# Side-chain changes in a minibinder against the repressor SmtB

A phenylalanine projects from a helix near the N-terminus of SmtB, an HTH-type transcriptional repressor from Neisseriaceae, amid a patch of leucines and valine. The starting design, a 90-residue minibinder with four helices, covered this patch and extended onto the neighbouring strands and loops.

Target sequence: MLKTAPILQPTPTLNETAQLFKALSNPQRLAILLDLNDDVRSLKELAESTGQPPTQLATHLEKLRQMGIVDHTRFMRILQYRIISPTVLSVLKTLQPENKIVA

Starting binder sequence: GSEEDESEEERRFKEYIREYNREYQREVMREVREYGSIEEYLDRILRKLSKEALEDLRKALELVIKYSKSPRKRERAKAFLKRVEEVMAQ

In silico complex, binder last:
């Protein structure tokens, strides 16, 4: 069951900032987060797009889940991962090209 | 290919979660824009990082740029790196 969207906290705490830094400063996790910022992804899709072995991906995804950055929704045997942290979403979305925005 | 083996239920589930995720992200970005500019929000977070943390982030971004097979990921990492370097220069 999908959770309702939390209200964005515009000023993260010092601890939240430290956790964000740790998540983003690992290149394997950063690559995963950039992919998830675009769309929900299964483990198979992340392996294909990042080139990372599935066991390594699972470890990174579990760490991100424990940090409250990523979650998954399960249907049968398929897990779809997505970013749930509003802070991480906001940081990554600031880098989106504005080309799709009608002036 | 293997995509032909996906059930119709699996495809409908994926479509449902993608739309839910898009709406969730739109709500988050709506809140950010009301806070000010998205760039100001990013700058506030980056300025809280230590010099060492910014350098570690820069190195991680450089590895994504160098090794990612996705042109889109490389482009986004370059934009992020530019912001990190601007903050480091202040």
């Amino acid at each position: 069951m999908l959770k309702t969207a939390p209200i964005l906290q515009p000023t993260p705490t010092l601890n939240e900032t430290a956790q964000l830094f740790k998540a983003l400063s690992n290149p394997q996790r950063l690559a995963i987060l950039l992919d998830l910022n675009d769309d929900v992804r299964s483990l198979k899709e992340l392996a294909e797009s990042t080139g990372q072995p599935p066991t390594q991906l699972a470890t990174h995804l579990e760490k991100l889940r424990q940090m409250g950055i990523v979650d998954h929704t399960r249907f049968m045997r398929i897990l779809q991962y997505r970013i749930i942290s509003p802070t991480v979403l906001s940081v990554l979305k600031t880098l989106q090209p504005e080309n799709k925005i009608v002036a | 290919g293997s995509e032909e083996d996906e059930s119709e239920e699996e495809r409908r589930f994926k479509e449902y979660i993608r739309e839910y995720n898009r709406e969730y992200q739109r709500e988050v970005m709506r809140e950010v824009r009301e806070y000010g500019s998205i760039e100001e929000y990013l700058d506030r977070i980056l300025r809280k990082l230590s010099k060492e943390a910014l350098e570690d982030l820069r190195k991680a971004l450089e590895l994504v740029i160098k090794y990612s097979k996705s042109p889109r990921k490389r482009e986004r990492a370059k934009a992020f790196l530019k912001r990190v370097e601007e903050v480091m220069a202040q």

All structures and outcomes came from computational prediction, not measurement, and real binding may differ. Each round changed the binder and compared it with the template, the best design up to that point.

## 1. Ile45 to Leu

With Ile45 changed to Leu, the binder was predicted to bind the target much more avidly. Isoleucine, in helix 2, had rested against target Pro12 and Val91; leucine kept Pro12 and exchanged Val91 for Phe21. Branching one carbon farther from the backbone probably let it meet the aromatic ring, and leucine also suits a helix well. This design became the template.

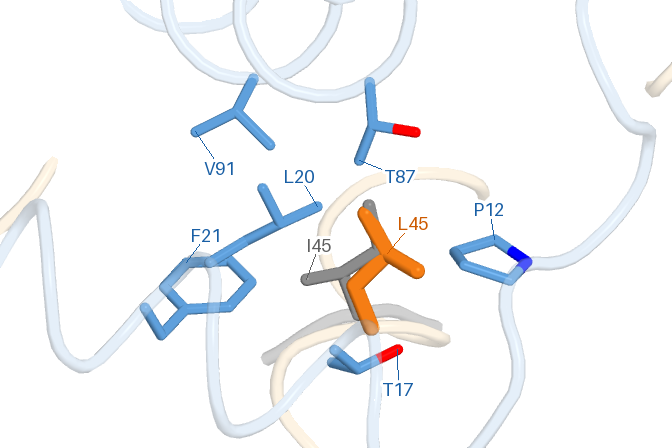
Ile45 to Leu near target Pro12, Phe21 and Val91, with the old side chain gray, the new one orange and target residues blue. Each close-up shows one of several predicted models, with close polar atoms joined by dashes; the text counts only contacts that most of the models share.

## 2. Phe80 to Leu

Carrying Leu in place of Phe80, the binder was severely impaired in predicted binding. From helix 4, the ring had spanned target Phe21, Leu24, Val91 and Leu95, whereas leucine reached only Leu95. Although still hydrophobic, the smaller side chain apparently left the patch underfilled. The template kept Phe80.

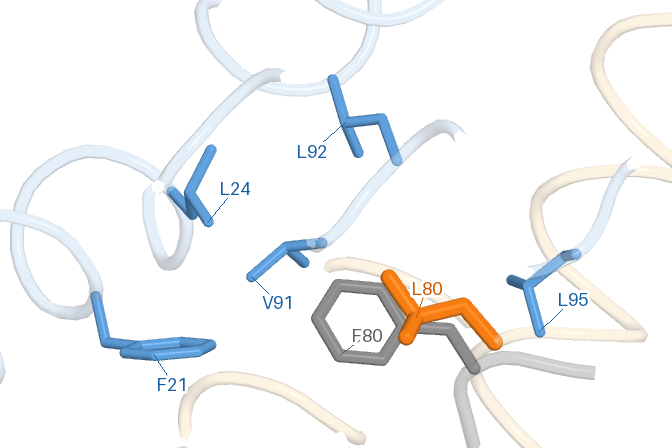
Phe80 to Leu among target Phe21, Leu24, Val91 and Leu95.

## 3. Lys48 to Phe

The computed outcome of changing Lys48 to Phe was a loss in target engagement. At the end of helix 2, lysine had lain along target Leu14 and Thr17 while hydrogen bonding to the backbone of Pro12. Phenylalanine preserved the packing but had no donor for that bond, a likely reason for the decline. Lys48 was retained.

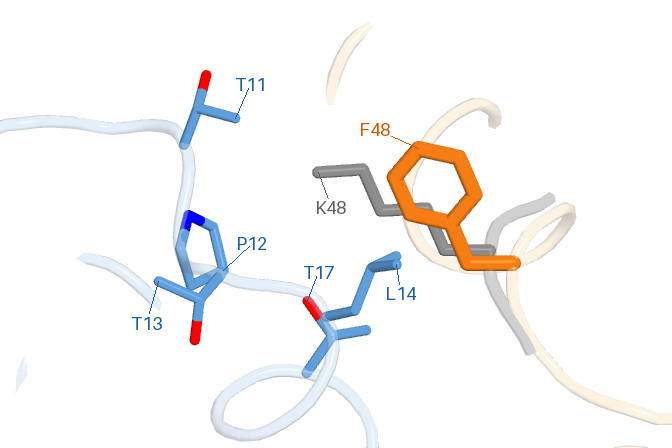
Lys48 to Phe beside target Pro12, Leu14 and Thr17.

## 4. Tyr20 to Glu

Relative to the template, changing Tyr20 to Glu gave an about equivalent binder in the prediction. This helix 1 tyrosine had contacted target Leu2 and Arg82 and hydrogen bonded to the Lys3 backbone. Glutamate only grazed Arg82, suggesting that the hold on the target's extreme N-terminus contributed little. The change was not kept.

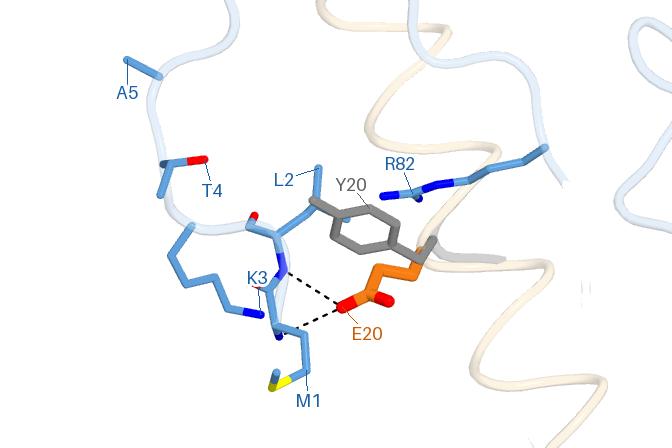
Tyr20 to Glu near target Leu2, Lys3 and Arg82.

## 5. Ile17 to Ser and Glu31 to Asn

In terms of modelled binding, Ile17 to Ser with Glu31 to Asn was neither a clear gain nor a clear loss. Both lay in helix 1. Serine traded packing against target Leu2, Val40 and Thr73 for a hydrogen bond to Gln80, while asparagine gave up glutamate's packing and backbone hydrogen bond at target Leu8. Either these contacts mattered little or the effects cancelled. The template stood.

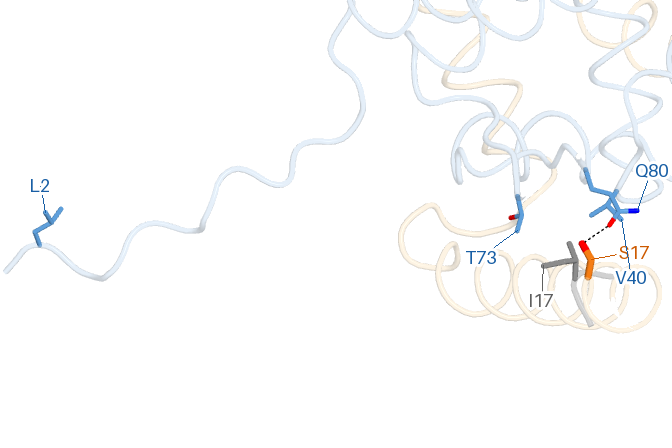
Ile17 to Ser among target Leu2, Val40, Thr73 and Gln80.

## 6. Arg72 to Phe

With Arg72 changed to Phe, the binder was expected to bind far less avidly. The helix 4 arginine had formed a salt bridge with target Asp38; phenylalanine lay against target Lys100 instead. Nonpolar contact was seemingly a poor substitute for pairing with the carboxylate, and Arg72 stayed.

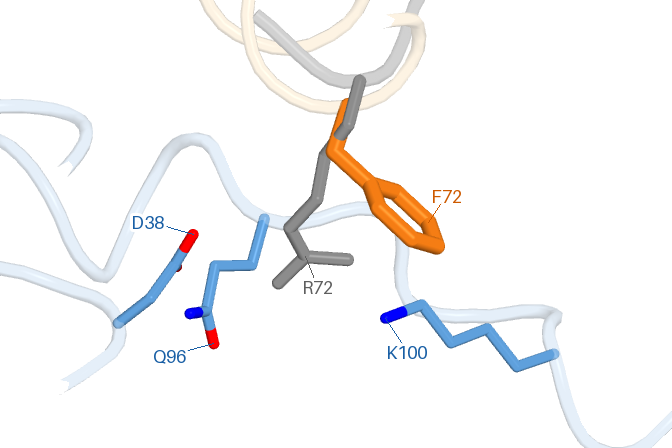
Arg72 to Phe near target Asp38 and Lys100.

## 7. Glu3 to Tyr and Tyr20 to Trp

Carrying Glu3 to Tyr and Tyr20 to Trp, the binder was essentially unchanged in predicted binding. Near the start of helix 1, tyrosine lost glutamate's salt bridge to target Arg77 and found no lasting partner. Tryptophan still met target Leu2 and Arg82 but lacked the bond to Lys3. As in round 4, position 20 appeared permissive. Neither change was adopted.

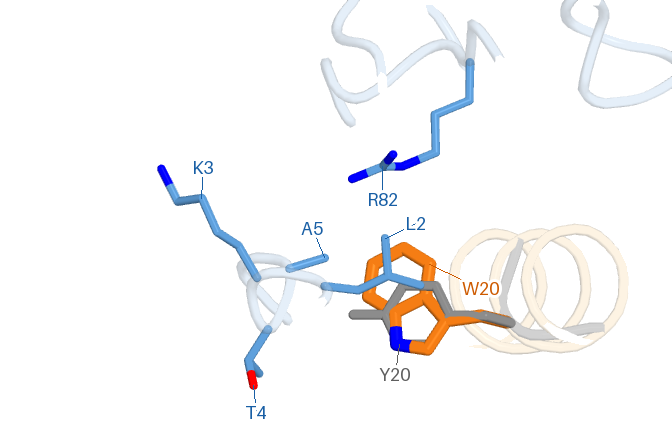
Tyr20 to Trp beside target Leu2, Lys3 and Arg82.

## 8. Leu49 to Met and Val64 to Met

The modelled outcome of changing both Leu49 and Val64 to Met was a large loss. In the loop after helix 2, Met49 retained the contacts with target Thr17 and Phe21. In helix 3, Met64 kept target Leu30 but left Pro27 for Leu92 and Leu95, and binder Leu45 parted from target Pro12. The longer, more flexible side chains may have disturbed a close fit, though neither was tested alone. Both were discarded.

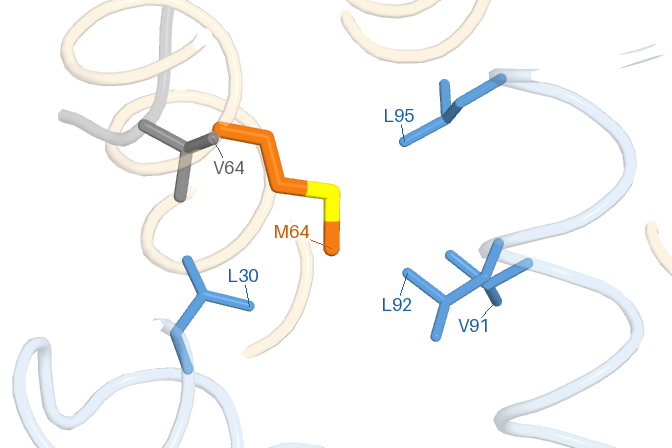
Val64 to Met near target Leu30, Leu92 and Leu95, with the old binder superimposed on the new pose.

## 9. Val32 to Ala

Relative to the template, Val32 to Ala left the binder about equivalent in computed binding. Valine, late in helix 1, had sat against target Leu8 and Ser90, which alanine only brushed. That packing was presumably peripheral. The template kept valine.

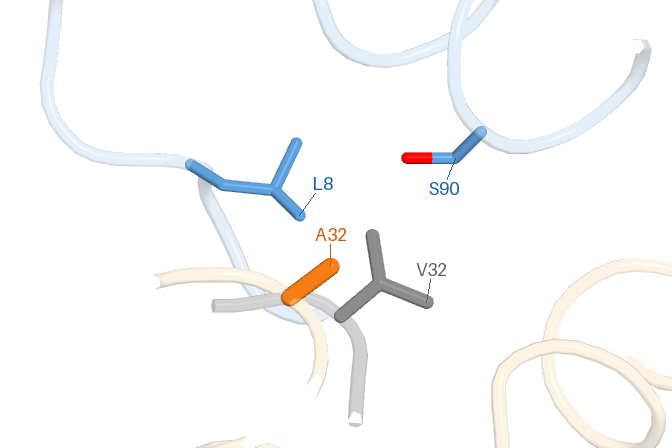
Val32 to Ala beside target Leu8 and Ser90.

## 10. Gln25 to Glu and Arg44 to His

For predicted binding, Gln25 to Glu with Arg44 to His was no real step in either direction. In helix 1, glutamate abandoned glutamine's contact with target Leu89 and scarcely reached Asn37. In helix 2, histidine skimmed target Thr11, where arginine had had no consistent partner. The pair made the binder more negative without supplying a salt bridge of its own, and was not kept.

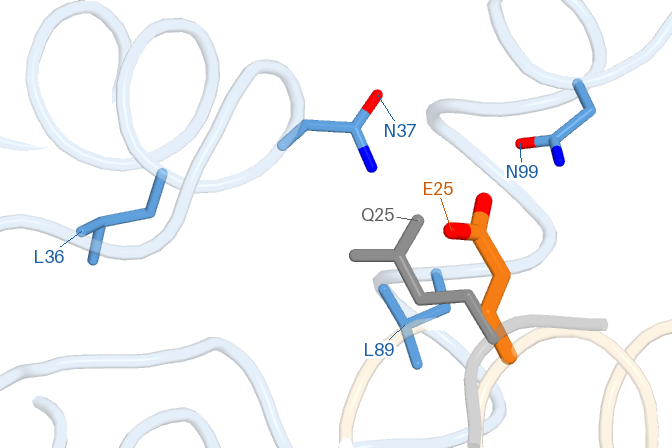
Gln25 to Glu near target Asn37 and Leu89.

## 11. Ala60 to Arg

With Ala60 changed to Arg, the model indicated much less avid binding. The helix 3 alanine had nestled against target Ser25, Asn26 and Pro27; arginine touched only Ser25. Binder Leu45 and Leu46 also lost target Phe21, and binder Lys48 lost its bond to target Pro12. A long, charged side chain at so close an approach probably pushed the helices out of position. Ala60 remained.

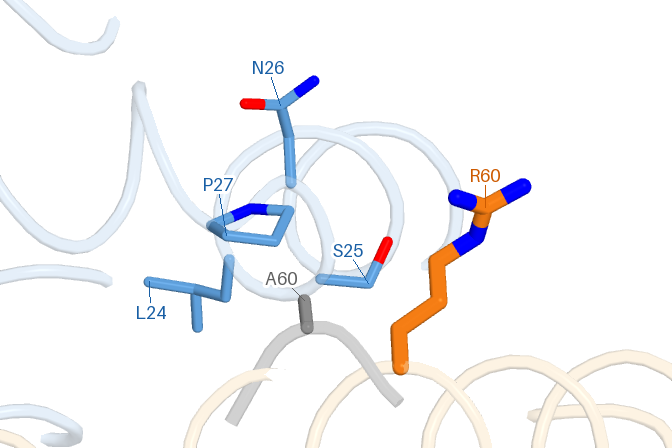
Ala60 to Arg against target Ser25, Asn26 and Pro27.

## 12. Tyr20 to Glu and Leu45 to Tyr

Carrying Tyr20 to Glu and Leu45 to Tyr, the binder was impaired in modelled binding. Glu20 made no persistent contact, but that change had been neutral alone, which pointed to position 45. Tyrosine kept target Pro12 and hydrogen bonded to Thr87, yet missed Phe21, as isoleucine had. Binder Phe80 also lost target Phe21, and binder Lys48 its backbone bond. The new hydrogen bond apparently could not make up for these losses, and the template stood.

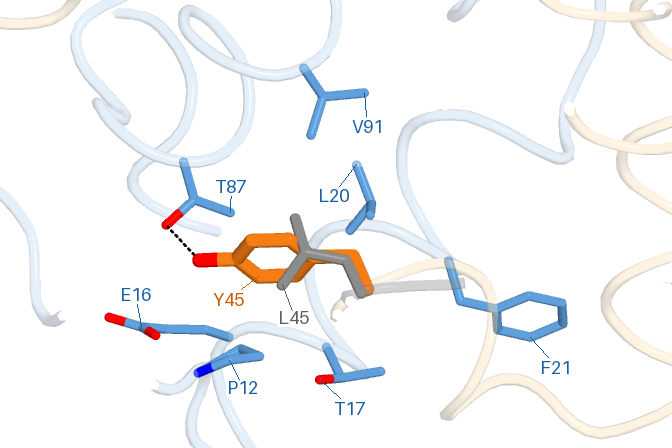
Leu45 to Tyr among target Pro12, Phe21 and Thr87.

## 13. Glu3 to Lys and Phe80 to Leu

The predicted outcome of Glu3 to Lys with Phe80 to Leu was a large loss of engagement. Lysine removed the salt bridge to target Arg77, and Leu80 again reached Leu95 but not Phe21, Leu24 or Val91. Round 2 had shown that losing the ring sufficed for a decline of this order. Neither change was retained.

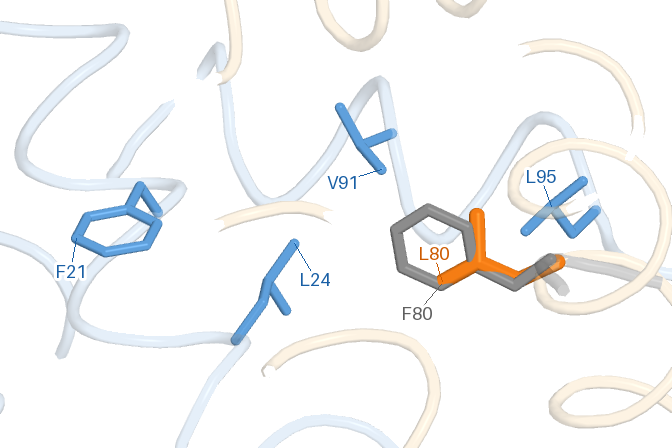
Phe80 to Leu with target Phe21, Leu24, Val91 and Leu95.

## 14. Asn21 to Ser and Tyr41 to Phe

Relative to the template, Asn21 to Ser with Tyr41 to Phe was expected to give a roughly equivalent binder. The shorter serine in helix 1 withdrew almost entirely from target Val40 and Arg82. In helix 2, phenylalanine met target Ser90 just as tyrosine had, suggesting that the hydroxyl was dispensable in this template. The pair was set aside.

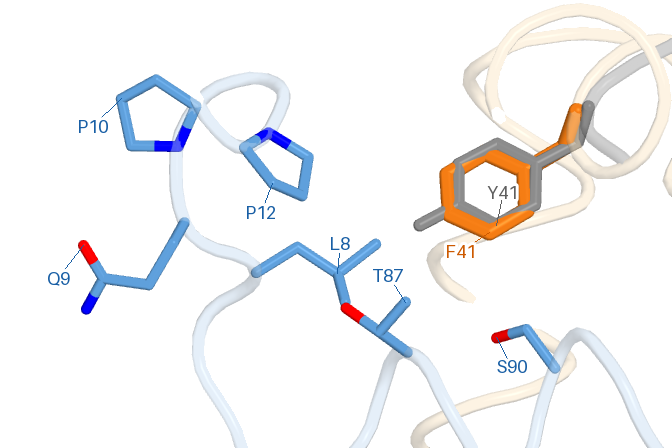
Tyr41 to Phe near target Leu8, Gln9 and Ser90.

## 15. Lys73 to Ile

In terms of computed binding, Lys73 to Ile was neither an advance nor a setback. This helix 4 lysine had contacted target Leu34, paired with Asp35 and hydrogen bonded to the Ser49 backbone; isoleucine merely grazed Leu95 and Gln96. The contacts did not explain why this loss was tolerated when that of neighbouring Arg72 was not. The template kept lysine.

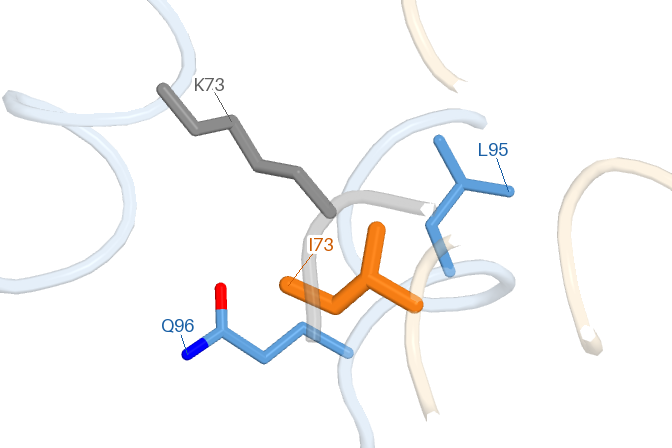
Lys73 to Ile near target Leu95 and Gln96, with the old binder superimposed on the new pose.

## 16. Glu31 to His

With Glu31 changed to His, the binder was predicted to bind much as before. Histidine maintained the packing against target Leu8 but not the hydrogen bond to its backbone. Consistent with round 5, that bond appeared to add little. The change was not kept.

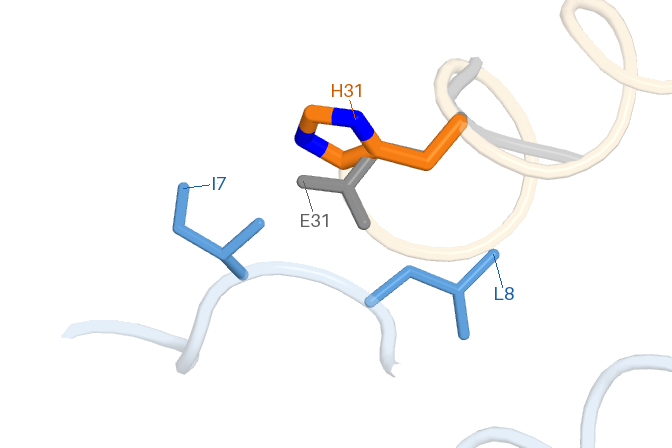
Glu31 to His beside target Ile7 and Leu8.

## 17. Glu27 to Gln and Ile38 to Arg

Carrying Glu27 to Gln and Ile38 to Arg, the binder was improved in predicted binding. In helix 1, glutamine settled against target Ile7, where glutamate had made no stable contact. Early in helix 2, arginine preserved isoleucine's contact with target Thr94, hydrogen bonded to the backbone of Lys93 and Gln96, and formed a salt bridge with Glu98. Binder Arg33 also paired with target Glu98.

A guanidinium group suits the exposed carbonyls at the end of a helix, making Arg38 a plausible contributor, but the changes were not separated. Both entered the template.

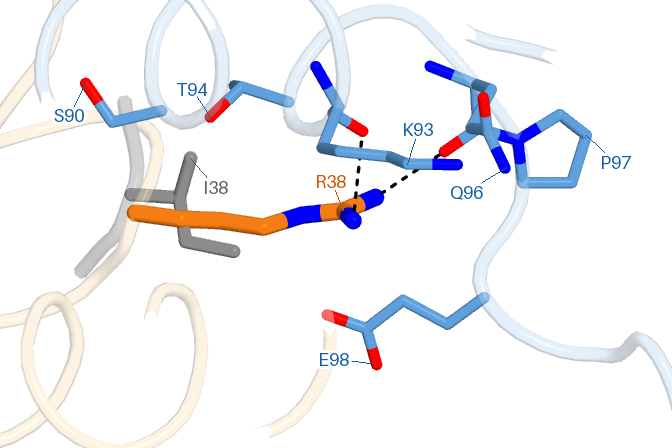
Ile38 to Arg near target Lys93, Thr94, Gln96 and Glu98.

## 18. Arg83 to Tyr

The computed outcome of changing Arg83 to Tyr was an improvement in engagement. Arginine, in helix 4, had lacked a steady partner, whereas tyrosine lay against target Thr94 and Leu95. One helical turn beyond binder Phe80, the ring probably extended the hydrophobic cover over the target's last helix. Tyr83 joined the template.

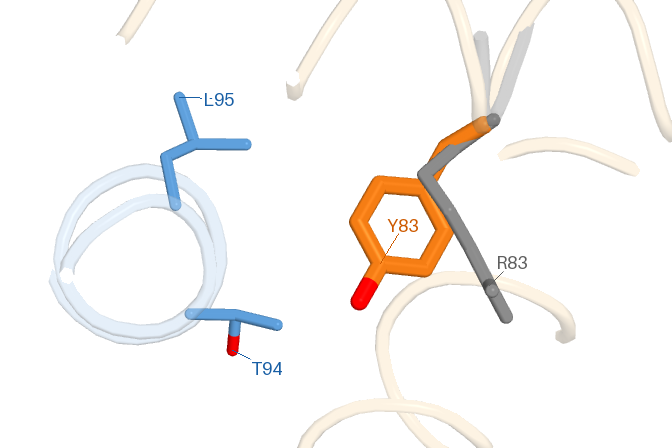
Arg83 to Tyr against target Thr94 and Leu95.

## 19. Leu42 to Phe and Ala53 to Val

Relative to the template, Leu42 to Phe with Ala53 to Val made a far poorer binder in the model. In helix 2, phenylalanine kept target Val91 but shifted from Thr94 to Leu95. In helix 3, valine met target Phe21, where alanine had just reached Ser25. Binder Arg38 lost its bond to target Lys93. Added bulk may have crowded an already filled patch, but the loss could not be assigned to either change, and both were dropped.

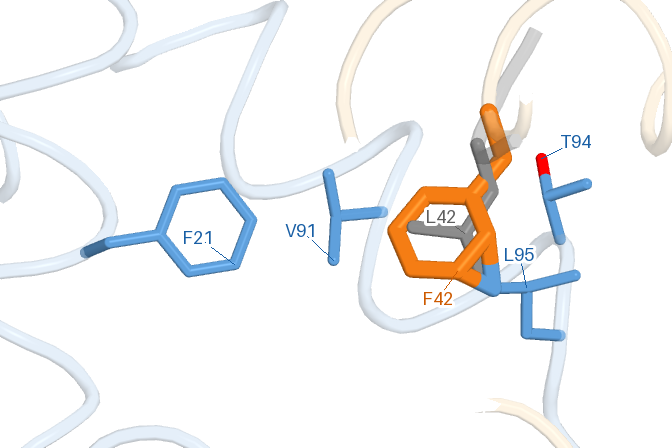
Leu42 to Phe among target Val91, Thr94 and Leu95.

## The best design and the target's preferences

The best design was the round 18 template, carrying Glu27 to Gln, Ile38 to Arg, Ile45 to Leu and Arg83 to Tyr. It was predicted to bind far better than the starting design, with a confidently modelled interface.

Final binder sequence: GSEEDESEEERRFKEYIREYNREYQRQVMREVREYGSREEYLDRLLRKLSKEALEDLRKALELVIKYSKSPRKRERAKAFLKYVEEVMAQ

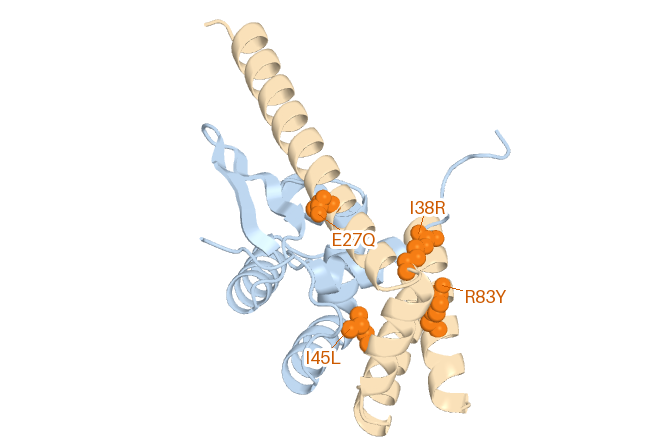
The final complex, with the target pale blue, the binder pale orange and side chains that differ from the start shown as orange spheres.

The predictions favored closely fitted hydrophobic cover of target Phe21, Leu24, Val91 and Leu95: leucine at binder position 45, phenylalanine at 80 and tyrosine at 83, with a small alanine at 60 against target Ser25 to Pro27. Around this core they favored positively charged hydrogen-bond donors, namely binder Lys48 at the target Pro12 backbone, binder Arg72 at target Asp38 and, introduced together with Gln27, binder Arg38 near target Glu98. Most changes tried along helix 1, and isoleucine at 73, made little difference.

The predictions disfavored a smaller aliphatic side chain at 80, a bulky one at 60 or 45, and phenylalanine in place of the charges at 48 and 72. They also weighed against paired methionines at 49 and 64 and against enlarging 42 and 53 together, suggesting that fit at this site mattered more than added hydrophobic bulk.